Designing a minibinder against a HEPN domain-containing protein

The target is a HEPN domain-containing protein from Actinomycetota, possibly a single domain of it.

Target sequence: MTGWEQGRAVIEQMLRAGDLGPVPADPHGAAALLADDDVALAYDALHAANRKALTALLLAQGLRPTRSGGHVAVHDAVRAQLHPPLGPRLAPYHRIRRTRNDGDCLDDTGAGPEDVRADLPLCEGIVDLAATVLPRLPVFAAPGR

The site is a largely helical surface rich in alanine and leucine, with charged residues among them. The binder is a helical miniprotein of 73 residues.

Starting design: SAAEILEEFQRLSGDVEAARAYLAEQIRKNGGGPSAEILLALAAFILSQVRKLVTDKEKSETAKEQLEAFFDI

Predicted structure:
């Protein structure tokens, strides 16, 4: 038994209910709100929010990312300070960064509206973590100071 | 505080020019650069606009305008 045969009755019910149609040009509900360009915009925004949240933690300590360090250095510095135990809370940062980079042509990556909706709460979690941690960070005593 | 800044961004949402003016004022009050609180508020505001983009057809065009306005910052 293949997964396609197991799903036939479900697909037929969805067609009868109007949840699916034979014309691929009419996405429904929330999917209709996100064309391919909108998904790319959403991933740009998700990554920007994550980067700003983690950069805020560095700024509070008197640190800033340099051009050569880029977006990876921001995550890695914050993870080094917070893990253990909080590294898993930060883990979505790199996956979303890569999805944003791959999503320059979303038709090639397969990322869609469902992926944005799944990733949004993870980004909200990163921002909430940063807000929770921010008041507890001391000014960093840099080497050579 | 970041919460106060976020509340103001949310109050000003739907008026991109007012929100940008408010952000510019906060940056000027901080000596010309974003503070940690400004960045956190902006991050939370950006995510609130993504949530509108994915959940509400009538709000999605306003959310796109807000997101595009703040990518340069």
């Amino acid at each position: 038994m293949t997964g396609w045969e197991q799903g036939r009755a479900v697909i037929e019910q969805m067609l009868r209910a109007g949840d699916l149609g034979p014309v691929p040009a009419d996405p429904h509900g929330a999917a209709a709100l996100l064309a391919d360009d909108d998904v790319a915009l959403a991933y740009d925004a998700l990554h920007a929010a994550n980067r700003k949240a983690l950069t805020a933690l560095l700024l509070a300590q008197g640190l800033r990312p340099t051009r050569s360090g880029g977006h990876v250095a921001v995550h890695d510095a914050v993870r080094a300070q917070l893990h253990p135990p909080l590294g898993p809370r930060l883990a979505p940062y790199h996956r979303i960064r890569r999805t944003r980079n791959d999503g320059d042509c979303l038709d090639d990556t397969g990322a869609g509206p469902e992926d944005v909706r799944a990733d949004l709460p993870l980004c909200e979690g990163i921002v909430d973590l940063a807000a929770t941690v921010l008041p507890r960070l001391p000014v960093f005593a840099a080497p050579g100071r | 505080s970041a919460a106060e800044i976020l509340e103001e961004f949310q109050r000003l949402s739907g008026d991109v020019e007012a929100a940008r003016a408010y952000l510019a004022e906060q940056i000027r009050k901080n000596g010309g650069g974003p503070s940690a609180e400004i960045l956190l508020a902006l991050a939370a505001f950006i995510l609130s606009q993504v949530r509108k983009l994915v959940t509400d057809k009538e709000k999605s065009e306003t959310a796109k305008e807000q997101l595009e306005a703040f990518f340069d910052i």

Binder helix 3 lies along the site, with Leu40 against target Ala53, Ala56 and Leu134, and Leu47 against target Leu46, Leu120 and Val127. Helix 4 covers the area around target Leu41. Salt bridges join binder Arg51 to target Glu124 and binder Lys64 to target Asp38.

None of these binders has been made or assayed, so all structures and outcomes are computed predictions. Each step mutates the baseline, meaning the best design so far, and is compared with it.

Step 1. K57P and S60R, both in helix 4, are together predicted to be beneficial. Binder Lys57 only grazes target Leu33, and neither Pro57 nor the original Ser60 holds a lasting contact. Arg60 reaches far enough to hydrogen bond to the backbone of target Leu33 and rest against Leu34. That reach may explain the gain, though the proline could contribute by shaping the start of the helix. Both mutations enter the baseline.

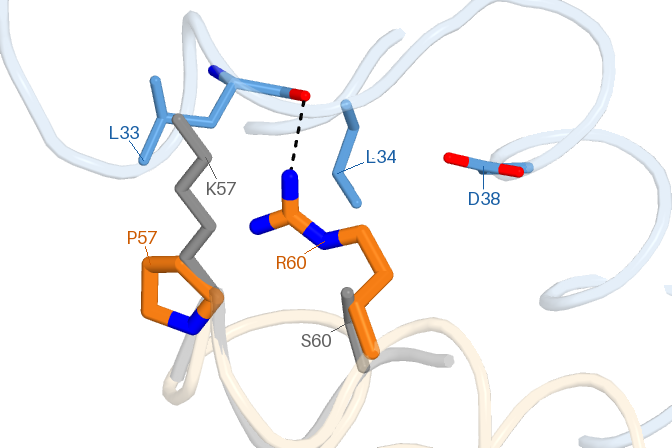
K57P and S60R, with old side chains in gray, new ones in orange, and target Leu33, Leu34 and Asp38 in blue. Throughout, dashed lines are the polar contacts of just the one model drawn; only those that persist from model to model count as bonds in the text.

Step 2. K64A is computed to be neutral. Binder Lys64 lies against target Asp38 and Leu41 and forms a salt bridge with the aspartate, while alanine just brushes Leu41. The ion pair apparently adds little, as is common where water competes for the charges. The baseline keeps Lys64.

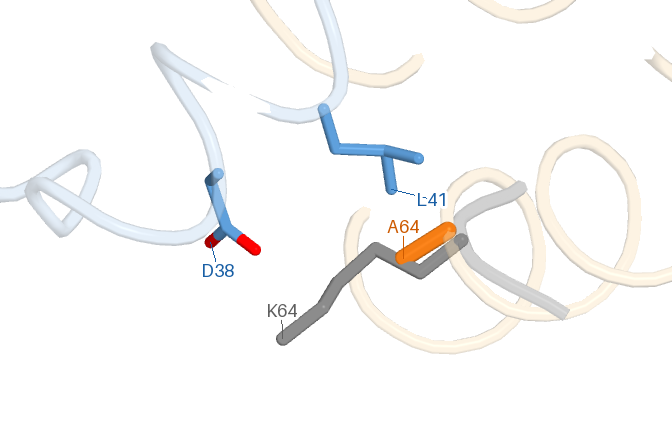
K64A beside target Asp38 and Leu41.

Step 3. F71I gives a better predicted binder. Binder Phe71 contacts target Asp44 and Ala48. Isoleucine keeps both, adds Ala45 and makes a backbone hydrogen bond to target Lys52. A compact, branched side chain probably sits closer to this alanine-rich surface than a ring can. Ile71 is carried forward.

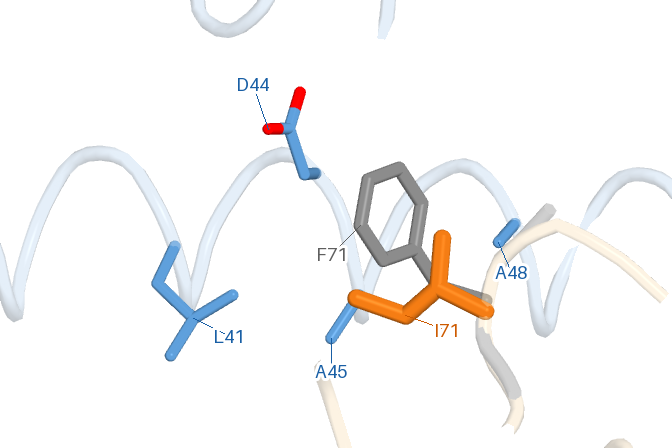
F71I with target Leu41, Asp44, Ala45 and Ala48.

Step 4. L39F with I71V leaves predicted binding about the same. Binder Phe39 meets the same target residues as the leucine: Lys52, Thr55, Ala56 and Leu59. Binder Val71 loses target Asp44 but keeps the other contacts of isoleucine. Nearby, binder Ala36 trades target Leu134 for Leu59, and binder Ala43 parts from target Val127. The hydrophobic packing seems to rearrange without net benefit, and neither mutation is kept.

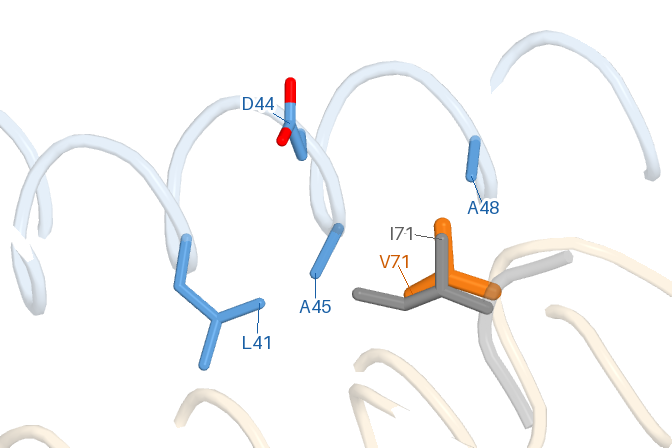
I71V near target Leu41, Asp44, Ala45 and Ala48.

Step 5. The pair L47Q and K64I is predicted to be neutral. Binder Leu47 nestles among target Leu46, Ala49, Leu120, Cys123, Glu124 and Val127. Glutamine stays against Glu124 and Val127 and hydrogen bonds to the backbone of Cys123, which may offset the lost packing. Binder Ile64 keeps target Leu41 but gives up Asp38. The separate effects are unknown, and the baseline stands.

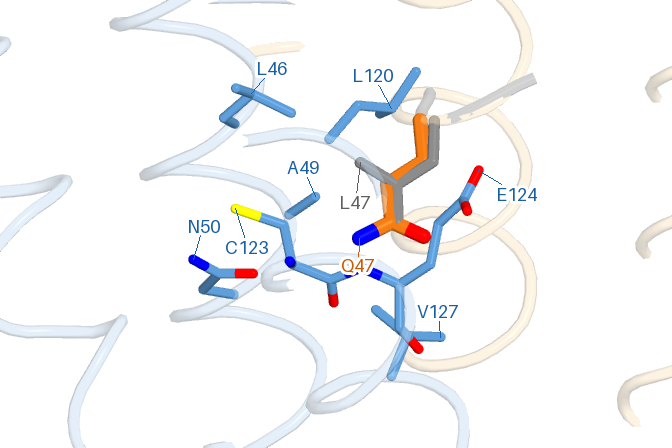
L47Q among target Leu46, Ala49, Leu120, Cys123, Glu124 and Val127.

Step 6. With E68R, the design is about as likely to bind as the baseline, by the model. Binder Glu68 and its arginine replacement both lean on target Leu41. A leucine has no charge to complement, which may be why reversing the binder's charge here matters little. Glu68 stays.

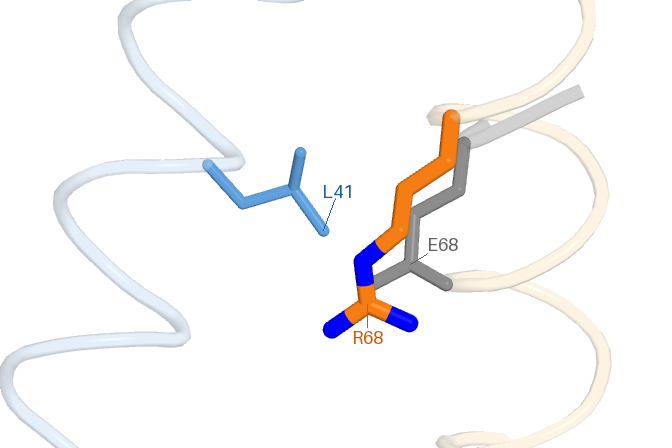
E68R next to target Leu41.

Step 7. R60F makes no appreciable difference to computed binding. In the model of the current baseline, binder Arg60 forms a salt bridge with target Asp38, and phenylalanine simply rests against that residue. Binder Leu53 also loses target Ala42, and binder Lys64 loses its packing against Asp38. A positive charge at position 60 thus appears dispensable, but the ring offers no advantage and is not adopted.

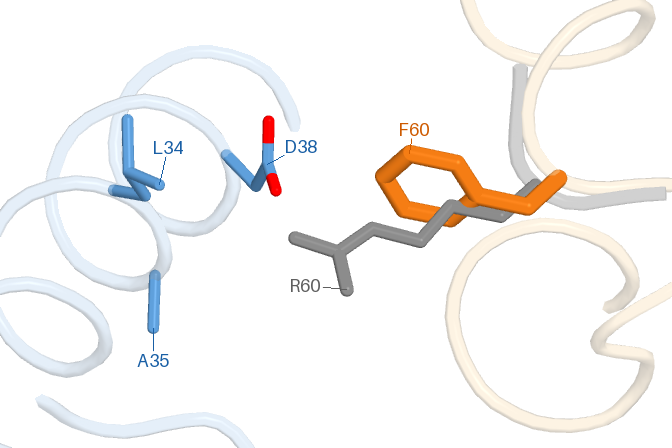
R60F with target Leu34, Ala35 and Asp38.

Step 8. For L53R, late in helix 3, the prediction is neutral. Binder Leu53 touches target Ala42, whereas arginine turns to target Asp38 and forms a salt bridge. Binder Val50, Val54 and Lys64 meanwhile lose packing against target Leu46, Val116 and Asp38, respectively. The new ion pair plausibly just balances these losses. The baseline retains Leu53.

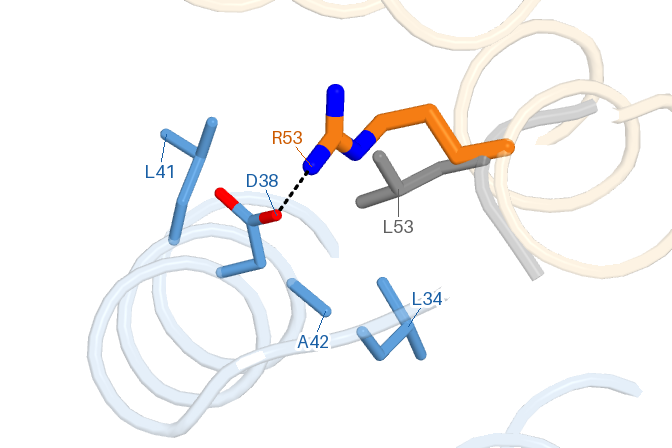
L53R alongside target Leu34, Asp38, Leu41 and Ala42.

Step 9. F9L is computed to be favorable. Position 9 lies in binder helix 1, where neither phenylalanine nor leucine has a persistent contact with the target, so the contacts do not explain the result. One possibility is that leucine suits the packing of the binder's own helices. Leu9 joins the baseline.

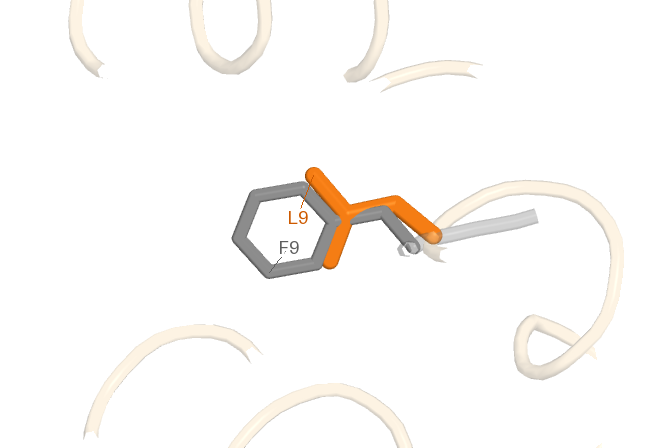
F9L, with no target residue close enough to be drawn.

Step 10. E68W yields neither a better nor a poorer predicted binder. Tryptophan offers far more nonpolar surface than binder Glu68, yet it still touches only target Leu41. The extra bulk seems to find no further partner, and the mutation is dropped.

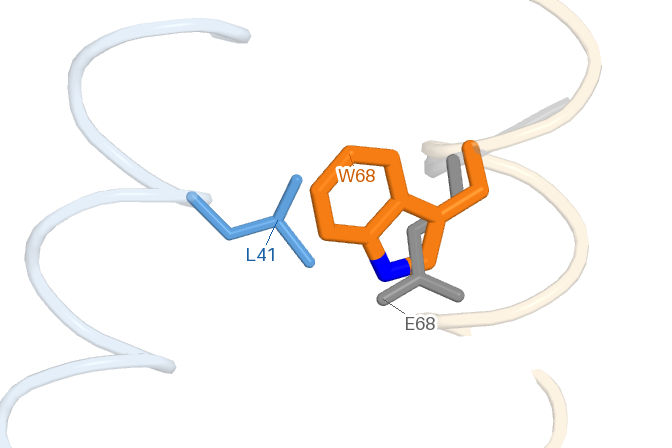
E68W beside target Leu41.

Step 11. I46P is predicted to be strongly deleterious. Binder Ile46, in the middle of helix 3, presses against target Ala45, Ala49 and Lys52, while proline scarcely reaches Ala45. Binder Leu42 and Leu67 lose target Lys52 and Ala45, respectively, although binder Ala43 picks up Lys52 and Val50 picks up target Ala42. Proline lacks the amide hydrogen that a helix needs for its backbone bonds, so it probably distorts the main binding helix as well as removing packing. Ile46 remains.

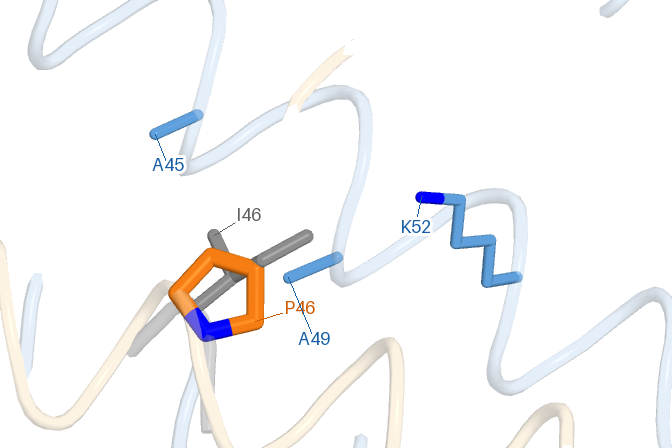
I46P facing target Ala45, Ala49 and Lys52.

Step 12. I46M comes out neutral in the model. Methionine keeps the contacts of binder Ile46 with target Ala45 and Lys52, though not with Ala49. Taken with the proline result, this suggests that the position tolerates a change of shape if the residue is hydrophobic and suits a helix. The baseline is unchanged.

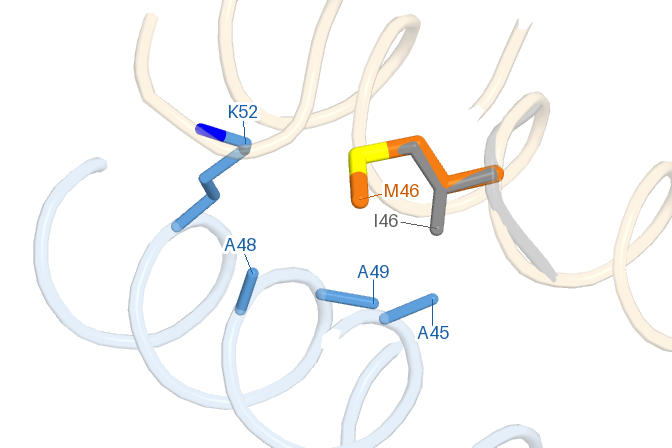
I46M with target Ala45, Ala48, Ala49 and Lys52.

Step 13. Combining L40Y and A43W produces a far poorer predicted binder. Binder Leu40 fits among target Ala53, Ala56, Ala130, Ala131 and Leu134. Tyrosine keeps only Ala131 of these, shifting to target Val127 and a hydrogen bond with Asp128. Binder Trp43 adds target Lys52 and Ala53 to the alanine's contacts with Ala49 and Val127. However, binder Ala36 loses target Ala56, and binder Leu39 loses target Lys52 and Thr55. The large rings may wedge this end of helix 3 away, though neither can be blamed alone. Both are discarded.

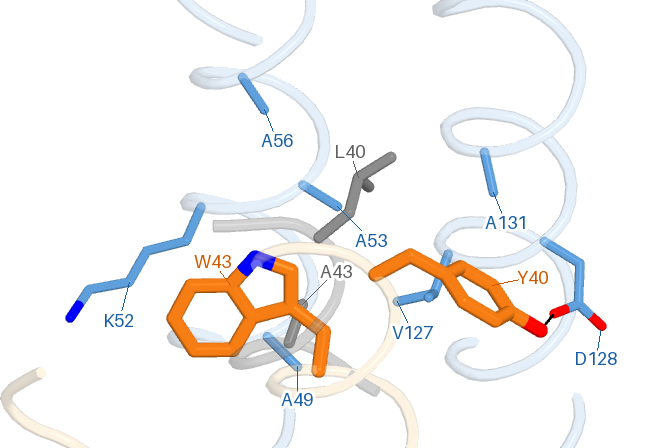
L40Y and A43W amid target Ala49, Lys52, Ala53, Ala56, Val127, Asp128 and Ala131.

Step 14. L40P together with L67R makes the design much less likely to bind, by the model. Of the target patch around binder Leu40, proline retains only Ala56, which binder Ala36 no longer touches. Binder Arg67 keeps the leucine's contacts with target Leu41 and Ala45 and adds a hydrogen bond to the Leu41 backbone, while binder Glu68 loses Leu41. Lost packing and helix strain from the proline are the likelier cause, but the pair does not isolate it. Neither mutation is retained.

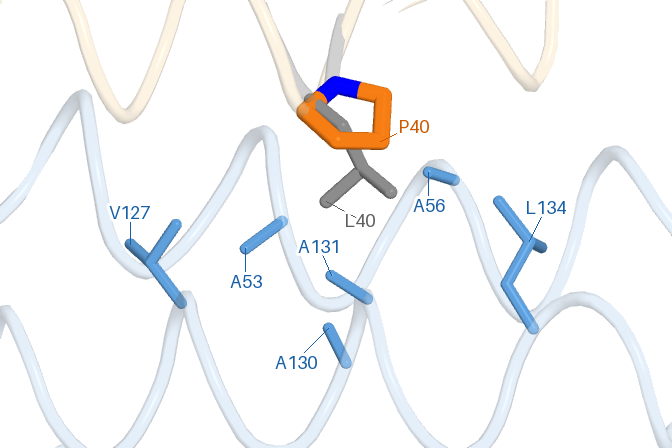
L40P with target Ala53, Ala56, Val127, Ala130, Ala131 and Leu134.

Step 15. K64Y plus I71W is computed to be unfavorable. Binder Tyr64 still lies against target Asp38 and Leu41, without the lysine's salt bridge. Binder Trp71 touches only Leu41, giving up target Asp44, Ala45 and Ala48 and the backbone hydrogen bond to Lys52. Binder Glu68 also loses Leu41. Since removing the salt bridge is neutral in step 2, a poor fit of tryptophan is the more plausible explanation. The baseline keeps Lys64 and Ile71.

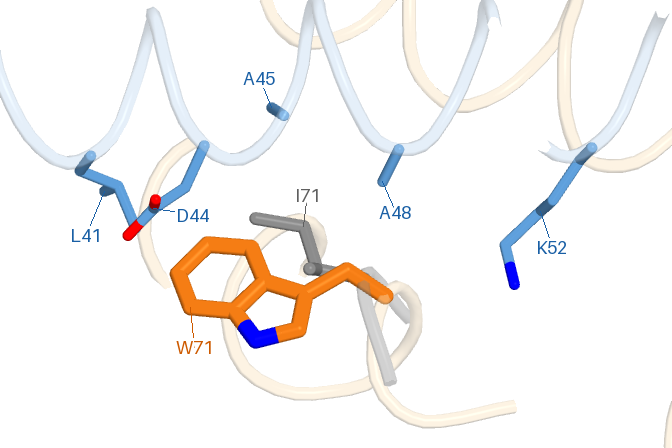
I71W near target Leu41, Asp44, Ala45, Ala48 and Lys52.

Step 16. E68R, now in a baseline carrying Leu9, is again predicted to be neutral. Arginine, like glutamate, contacts only target Leu41, which supports the reading that this position is indifferent to charge. Glu68 is kept.

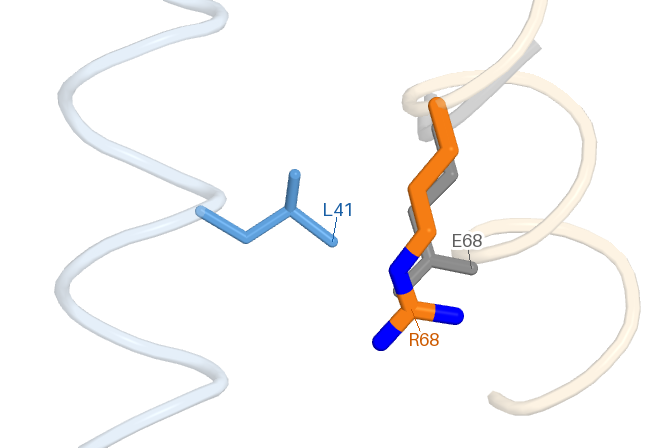
E68R against target Leu41.

The best design overall is the baseline from step 9, carrying F9L, K57P, S60R and F71I. It is a far better predicted binder than the start, and its interface is modelled with confidence.

Final design: SAAEILEELQRLSGDVEAARAYLAEQIRKNGGGPSAEILLALAAFILSQVRKLVTDPEKRETAKEQLEAFIDI

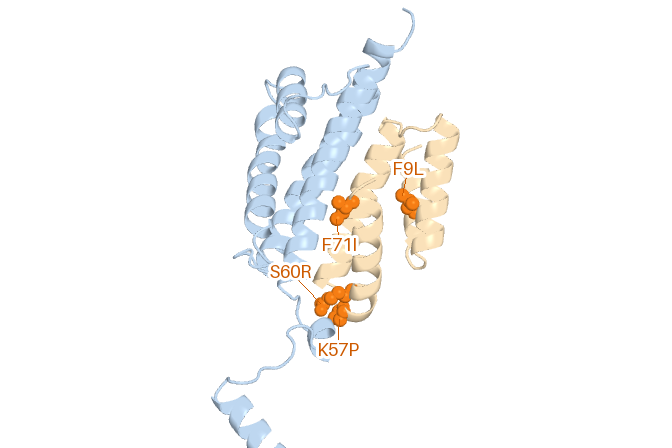
The final complex, with the target in pale blue, the binder in pale orange, and side chains that differ from the start as orange spheres.

For this target, the predictions favor an unbroken helix 3 with a mostly aliphatic face. Binder Ala36, Leu39, Leu40, Ala43, Ile46, Leu47, Val50, Leu53 and Val54 form that face, and Arg51 pairs with target Glu124. Leucine at 40 and alanine at 43 suit the target's closely set alanines, and position 46 accepts isoleucine or methionine. Phenylalanine at 39 and glutamine at 47 are tolerated within the pairs tried.

In binder helix 4, the predictions favor a compact, branched residue at 71, with isoleucine preferred to phenylalanine, and they favor Pro57 with Arg60 as a pair. Leu67 covers target Leu41 and Ala45, while binder positions 64 and 68 are permissive. Away from the interface, leucine is preferred to phenylalanine at position 9.

The changes to avoid, by the model, are proline within helix 3, large aromatic residues at 40 and 43 together, and probably tryptophan at 71. Gaining or losing a salt bridge to target Asp38 does little to predicted binding, so a close nonpolar fit appears to matter more here than added charge or bulk.